# A nanobody against holo-[acyl-carrier-protein] synthase

The target was holo-[acyl-carrier-protein] synthase from Alphaproteobacteria, the enzyme that attaches the phosphopantetheine arm to acyl carrier protein. The site covered two strands, the helix between them and a short loop.

Target sequence: MIIGIGTDICEINRIQPGEGFANKILSESEQEVLKAKKNKQVYLAKRFAAKEAISKAFGCGIGSKLSFKDISILNNEAGAPYVEISETAKSKLVDFSSIHISISDEKNYAIAYVIVEKI

Starting nanobody (VHH): QVQLVESGGGLVQAGGSLRLSCAASGFLDGILDMAWYRQAPGKEREWVAAISGRTGHTRYADSVKGRFTISRDNAKNTVYLQMNSLKPEDTAVYYCNVWIQVDKSLQELYWGQGTQVTVSA

Predicted starting complex, target first:
């Protein structure tokens, strides 16, 4: 059963590529990935849109139950994105069974679409 | 299509030890994380320990750090929780779970049915 849906669209040019914004929205693991990225602004925009979409799908938004740093979006060996949520945040969120996530970008925008299910 | 079976619970005196096992079966490709949780009567379920399926990194809740050790045997698809210096406050049903990438865009969380641990004063 779908318990939440979230989407977010982010204009890439509005993302500040500096360390301050990256420290605010990226986990430590994601900040390590960022170091190797050629286009840091696109990476940040995709993570920002994805984390906003995740928070909307859980029905809580970014805040005390779920912060930006509680969420890591990393890639497996095949290149597919996966979501890690901190154990502390998992204890505060509604019960869930699965997360669907798709992230895409175009010239000027990044978009994320998230479905959360409970079976 | 993933099943998790916990075992190794029981009754033990304070200061004693137990070793919990969580045997996983089914389609186990793409394991991202494996964890132990516990739930005492009348309380919310709380996280205890986790081990990364990718890197083997271990993490612990503050209340168990230094006393509990999580480990795994990939050949047997089994996760262990070694619990030492047990306290009455550790009394709970212990659950394992597995976080799995099952498709390019889909991750799923599977839970076991739990095993009872009782620590007498």
């Amino acid at each position: 059963m779908i318990i939440g849906i979230g989407t977010d669209i982010c204009e890439i040019n509005r993302i500040q590529p500096g360390e301050g914004f990256a420290n605010k929205i990226l986990s430590e693991s994601e900040q390590e990935v960022l170091k190797a990225k050629k286009n840091k602004q696109v990476y940040l925009a995709k993570r920002f849109a994805a984390k906003e979409a995740i928070s909307k799908a859980f029905g809580c938004g970014i805040g005390s139950k779920l912060s930006f740093k509680d969420i890591s979006i990393l890639n497996n060996e095949a290149g597919a994105p996966y979501v890690e949520i901190s154990e502390t945040a998992k204890s505060k969120l509604v019960d869930f069974s699965s997360i669907h996530i798709s992230i895409s970008d175009e010239k000027n925008y990044a978009i994320a679409y998230v479905i959360v299910e409970k079976i | 299509q993933v099943q998790l079976v916990e075992s190794g619970g029981g009754l033990v005196q304070a200061g004693g030890s137990l070793r919990l096992s969580c045997a996983a079966s089914g389609f186990l490709d793409g394991i991202l994380d494996m964890a132990w949780y516990r739930q005492a009567p009348g309380k919310e379920r709380e996280w205890v320990a986790a081990i990364s399926g990718r890197t083997g990194h271990t993490r612990y809740a503050d209340s168990v750090k230094g006393r509990f050790t999580i480990s795994r045997d990939n050949a047997k698809n089994t996760v262990y929780l070694q619990m030492n210096s047990l306290k009455p406050e550790d009394t709970a049903v212990y659950y394992c779970n597995v976080w799995i990438q099952v498709d390019k865009s889909l991750q799923e969380l599977y839970w076991g049915q739990g095993t009872q641990v009782t620590v007498s004063a």

All structures and changes in binding here were predicted, and none was measured. Numbering runs sequentially along each chain, without an antibody scheme. Each mutant was built from and compared with the parent, meaning the best design up to that point.

At the start, the nanobody's CDR3 paired backbone to backbone with the target's Ser97, Ile99 and Ile101. CDR1 and CDR2 met the target's Tyr82, while framework residues Tyr37 and Trp47 met its Glu87.

## The CDR3 strand and CDR2

The first mutant had asparagine in place of Ser105, a CDR3 residue whose backbone hydrogen-bonded to that of the target's Ile101. Following this mutation, predicted binding was essentially unaltered, and the parent stayed. Asparagine kept the bond and also rested against Ile101, an extra contact that apparently added little.

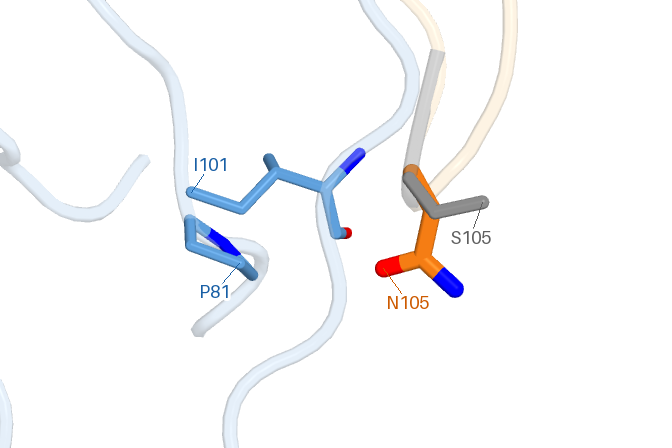
Asparagine in place of Ser105 near the target's Pro81 and Ile101, with the old side chain gray, the new one orange and target residues blue. In every panel, a dashed line is a polar contact in that particular model; the text follows the consensus of the predictions, so the two can differ.

Next came methionine in place of Leu106, which lay against the target's His100. This mutant showed a loss in predicted affinity and was dropped. It could not be placed reliably on the target, so any reason is tentative, but leucine's compact, branched shape may have fitted better than a flexible chain.

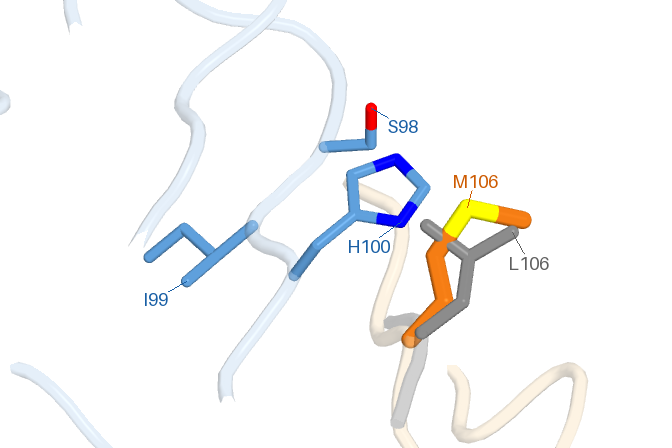
Methionine in place of Leu106, with the target's Ser98, Ile99 and His100.

Leucine in place of Ser105 returned to the residue paired with the target's Ile101. The calculations indicated that it disfavored complex formation, and serine stayed. No dependable binding geometry emerged. Since the similarly sized asparagine had been tolerated, the position may have preferred a polar side chain.

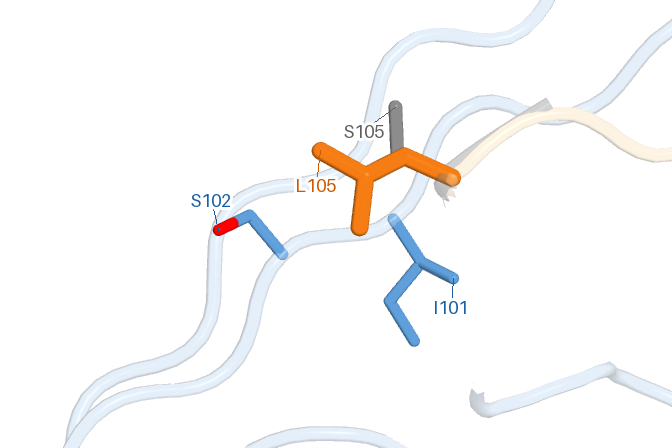
Leucine in place of Ser105, with the target's Ile101 and Ser102.

In CDR2, lysine was put in place of Arg54, which both leaned on and hydrogen-bonded to the target's Tyr82. Predicted affinity decreased relative to the parent, so arginine stayed. The mutant's placement was uncertain. Lysine retained the charge, suggesting that arginine's flat guanidinium group, well suited to aromatic rings, mattered too.

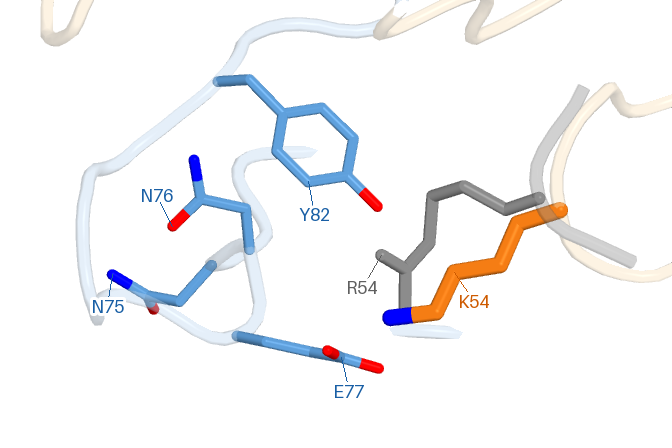
Lysine in place of Arg54, with the target's Asn75, Asn76, Glu77 and Tyr82.

Proline then went in place of Lys104, a CDR3 residue that only grazed the target's Ala80 and Pro81. Modelled binding improved, and this mutant became the parent. Proline grazed the same two residues, so the contacts did not explain the gain. Its ring restricts the backbone and may have helped hold the loop in a shape ready for pairing.

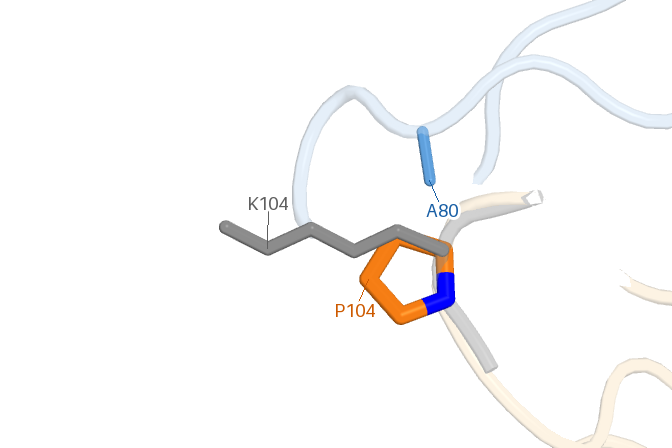
Proline in place of Lys104, with the target's Ala80.

Arginine in place of Glu108 reversed the charge of a CDR3 residue lying against the target's Ser98. The predicted outcome was a gain over the parent, and the mutation was carried forward with Pro104. Arginine touched the same serine, while the binder's Arg59 lost its salt bridge to the target's Glu87. A better overall charge match with this rather acidic site was possible, but no new contact accounted for the result.

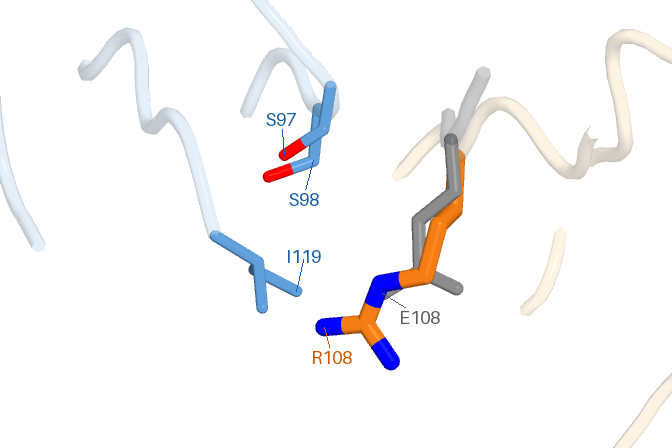
Arginine in place of Glu108, with the target's Ser97, Ser98 and Ile119.

## The surface around the target's Tyr82 and Glu87

One mutant combined isoleucine in place of Leu32 in CDR1, glutamate in place of Arg54 and threonine in place of Arg108. On the target, Leu32 had touched Tyr82, Arg54 had touched Asn76 and hydrogen-bonded to Tyr82, and Arg108 had touched Ser98. Following these mutations, predicted binding was sharply reduced, and none was kept.

Ile32 reached the target's Tyr82 and Glu84, and Thr108 hydrogen-bonded to its Ser98, but Glu54 merely brushed its Glu77 and Tyr82. Losing the arginine's hold and bringing an acid near Glu77 was a plausible cost, though the three effects could not be separated.

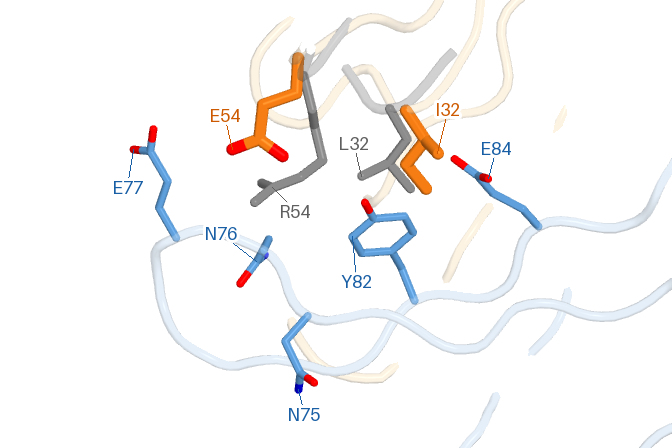
Glutamate in place of Arg54 and isoleucine in place of Leu32, with the target's Asn76, Glu77, Tyr82 and Glu84.

Another carried asparagine in place of Asp33, leucine in place of Gln101 and glutamine in place of Leu106. Asp33 in CDR1 had sat near the target's like-charged Glu87, Gln101 in CDR3 had hydrogen-bonded to the target's Pro81 backbone, and Leu106 had lain against its His100. The mutant showed a large loss in predicted affinity and was discarded.

Asn33 hydrogen-bonded to the target's Glu87, Gln106 did the same with its His100, and Leu101 lay on its Tyr82. However, the binder's residues 101 and 107 both lost their bonds to Pro81. Those losses may have outweighed the additions, although no single mutation could be blamed.

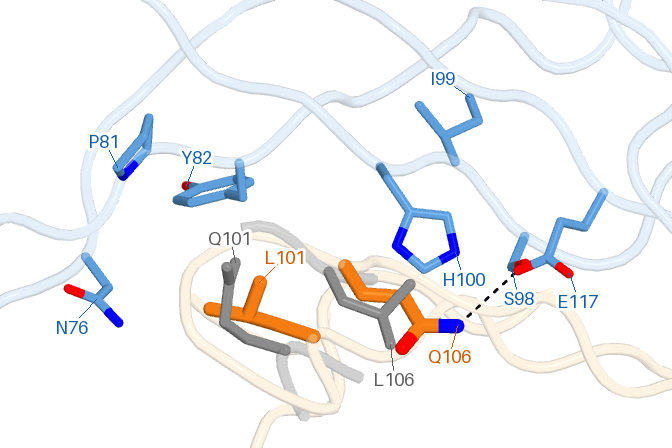
Glutamine in place of Leu106 and leucine in place of Gln101, with the target's Pro81, Tyr82 and His100.

Phenylalanine in place of Gln101 changed that hydrogen-bond partner of the target's Pro81 on its own. The calculations indicated that it strongly disfavored complex formation, so glutamine stayed. The ring settled against the target's Tyr82 and the nanobody shifted, with its Leu32 and Arg54 no longer resting on that tyrosine. Like leucine, phenylalanine has no side-chain group to bond with the target's backbone, and its bulk probably displaced its neighbors as well.

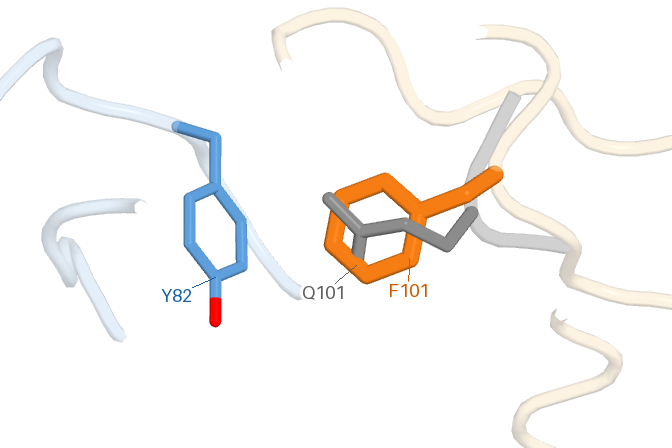
Phenylalanine in place of Gln101 beside the target's Tyr82, with the old binder laid onto the new pose.

Leucine in place of Gln101 was also combined with proline in place of Thr58 and histidine in place of Ser105. Thr58 in CDR2 had made no lasting contact, while the other two had bonded to the target's backbone at Pro81 and Ile101, respectively. Predicted affinity decreased, and the parent stood.

Pro58 made no lasting contact either. His105 kept the backbone bond and reached the target's Ser102, and Leu101 touched its Asn76 and Tyr82. Both of the binder's bonds to Pro81 vanished again, making Leu101 a suspect without isolating it.

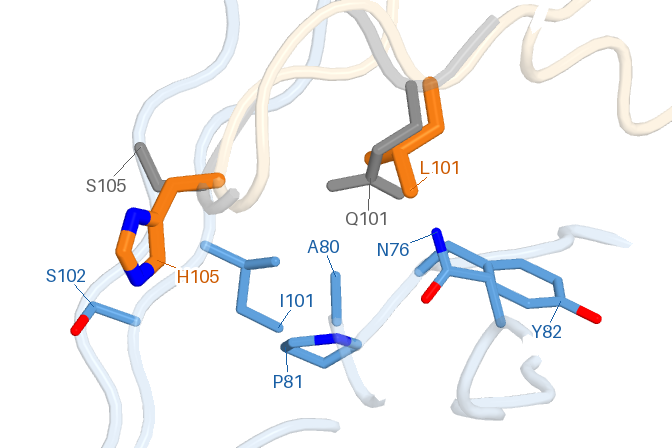
Leucine in place of Gln101 and histidine in place of Ser105, with the target's Asn76, Pro81, Tyr82, Ile101 and Ser102.

Valine in place of Asp33 removed the negative charge beside the target's Glu87. Modelled binding deteriorated steeply, and aspartate was retained. The nanobody bound in a different arrangement, with Val33 against the target's Tyr113 and Ile115. A hydrophobic residue here may have encouraged a competing, poorer fit, so relieving an apparent repulsion was not enough.

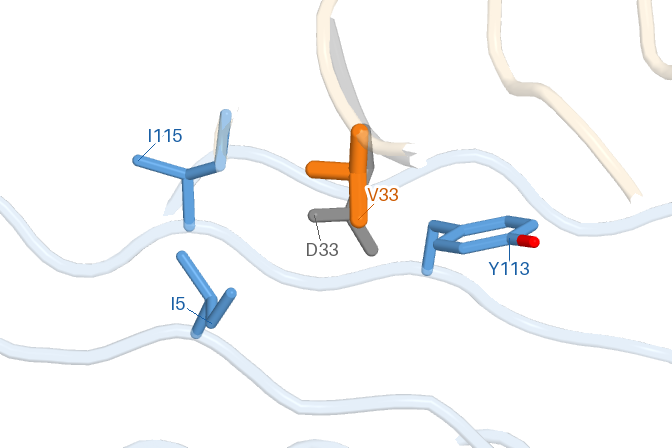
Valine in place of Asp33 with the target's Ile5, Tyr113 and Ile115, and the old binder laid onto the new pose.

## CDR3 along the target's two strands

The next mutant had glutamate in place of His57, histidine in place of Ser105 and leucine in place of Gln107. His57 in CDR2 had no persistent contact, and Ser105 paired with the target's Ile101. Gln107 paired with the target's Ile99, touched its Tyr82 and hydrogen-bonded to its backbone at Pro81 and Val83. The predicted outcome was a large gain, and all three mutations entered the parent.

Glu57 still had no lasting partner, while His105 lay against the target's Ile101 and Ser102. Leu107 kept the backbone pairing and traded glutamine's side-chain bonds for nonpolar contact with the target's Val83. The binder's Tyr37, Ala50 and Trp99 gained contacts with the target's Ser91, Glu87 and Ile85, respectively, although its Gln101 lost the bond to Pro81. Snugger packing seemed a likely reason, but this mutant alone could not apportion the credit.

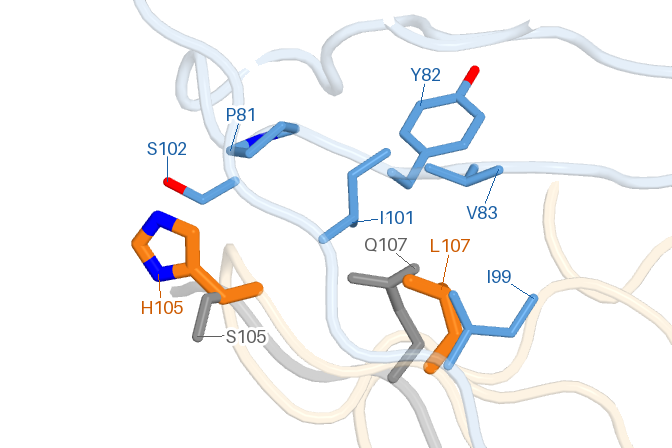
Leucine in place of Gln107 and histidine in place of Ser105, with the target's Val83, Ile99, Ile101 and Ser102.

Alanine in place of Leu32, tyrosine in place of Trp99 and isoleucine in place of Leu109 were then tried together. On the target, Leu32 had touched Tyr82 and Glu84, and Leu109 had touched Phe96 and paired with Ser97. Trp99 had covered Ile85, Phe96 and Ile99 while bonding to the Val83 backbone. Following these mutations, predicted binding was greatly reduced, and the parent stayed.

Ala32 lost steady contact, whereas Ile109 kept leucine's partners. Tyr99 preserved the hydrogen bond but left the three hydrophobic residues for the target's Lys90. Lost nonpolar contact at 32, 99 or both was the likely cause.

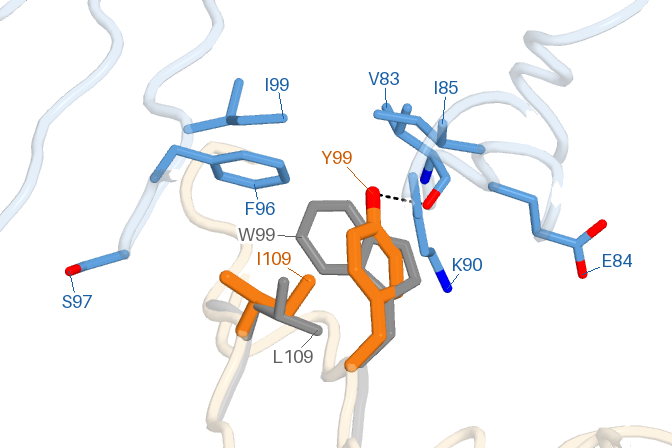
Tyrosine in place of Trp99 and isoleucine in place of Leu109, with the target's Val83, Ile85, Lys90, Phe96, Ser97 and Ile99.

Tyrosine in place of Arg108 altered the side chain resting on the target's Ser98. This mutant showed a large loss in predicted affinity and was set aside. With no trustworthy model of its complex, the cause remained open, though the preference for arginine over both glutamate and tyrosine was consistent with a role for positive charge.

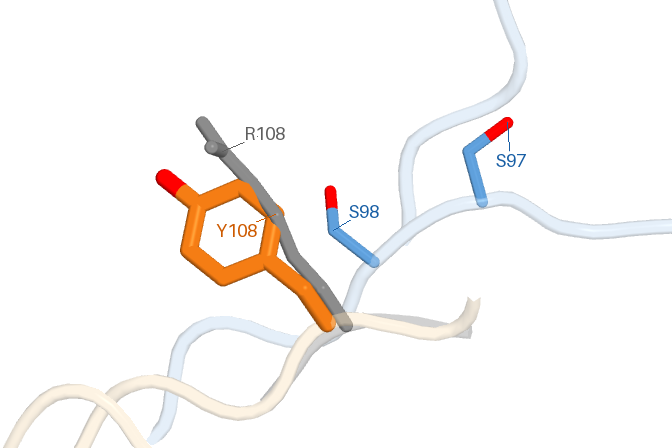
Tyrosine in place of Arg108 with the target's Ser97 and Ser98, the mutant laid onto the earlier design's pose.

Aspartate in place of Leu106 put a charge on the residue lying against the target's His100. The calculations indicated that it strongly disfavored complex formation, and leucine stayed. The nanobody sat differently, and Asp106 had no stable partner. Together with the methionine result, this suggested that both leucine's nonpolar character and its shape mattered.

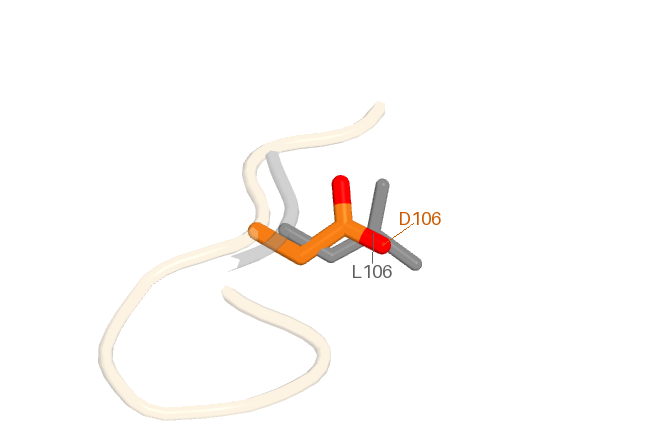
Aspartate in place of Leu106, with the old binder laid onto the new pose and no target residue close enough to draw.

Glutamine in place of Leu107 restored the original residue where leucine touched the target's Val83 and paired with its Ile99. Predicted affinity decreased sharply, so leucine was kept. The binder's bonds from Gln107 to the target's Pro81 and Val83, and from Gln101 to Pro81, all returned, but its Tyr37 and Ala50 lost contact with the target's Ser91 and Glu87. This isolated leucine's value in this parent: its nonpolar fit, and the seating that came with it, seemed worth more than those hydrogen bonds.

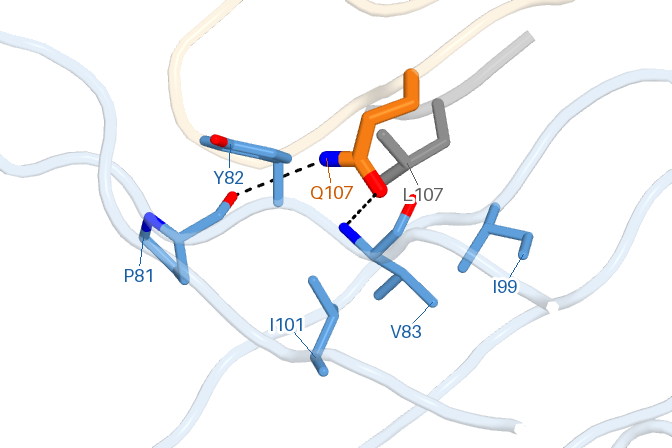
Glutamine in place of Leu107, with the target's Pro81, Tyr82, Val83, Ile99 and Ile101.

## The whole interface

The best design carried Glu57, Pro104, His105, Leu107 and Arg108. It was predicted to bind far better than the starting nanobody, with a confidently modelled interface.

Final sequence: QVQLVESGGGLVQAGGSLRLSCAASGFLDGILDMAWYRQAPGKEREWVAAISGRTGETRYADSVKGRFTISRDNAKNTVYLQMNSLKPEDTAVYYCNVWIQVDPHLLRLYWGQGTQVTVSA

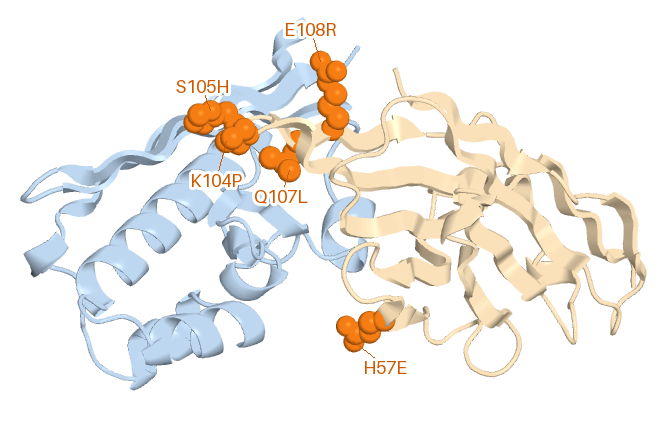
The final complex, with the target pale blue, the binder pale orange and side chains that differ from the start as orange spheres.

## What this target wants from a binder

The predictions favored a CDR3 whose residues 105, 107 and 109 paired with the target's backbone at Ile101, Ile99 and Ser97. Along this loop they favored proline at 104, leucine at 106 against the target's His100, leucine at 107 against its Val83, and arginine at 108 over its Ser98. Position 105 accepted serine, asparagine or histidine, although His105 and Glu57 were never tested alone. Trp99 covered the target's Ile85, Phe96 and Ile99, and was only ever replaced alongside other mutations.

Around the target's Tyr82, the predictions favored keeping Arg54, which finally also formed a salt bridge with the target's Glu84, and Gln101, which ended up bonded to its Val83 backbone. Leu32 added nonpolar contact there, while the binder's Tyr37, Trp47 and Ala50 met the target's Glu87 and its Arg45 formed a salt bridge with the target's Asp95.

On the binder, the predictions argued against valine at 33, lysine at 54, phenylalanine and probably leucine at 101, leucine at 105, methionine or aspartate at 106, glutamine at 107, and glutamate or tyrosine at 108. Neither adding hydrogen bonds nor removing a like-charge pair was enough to ensure better predicted binding.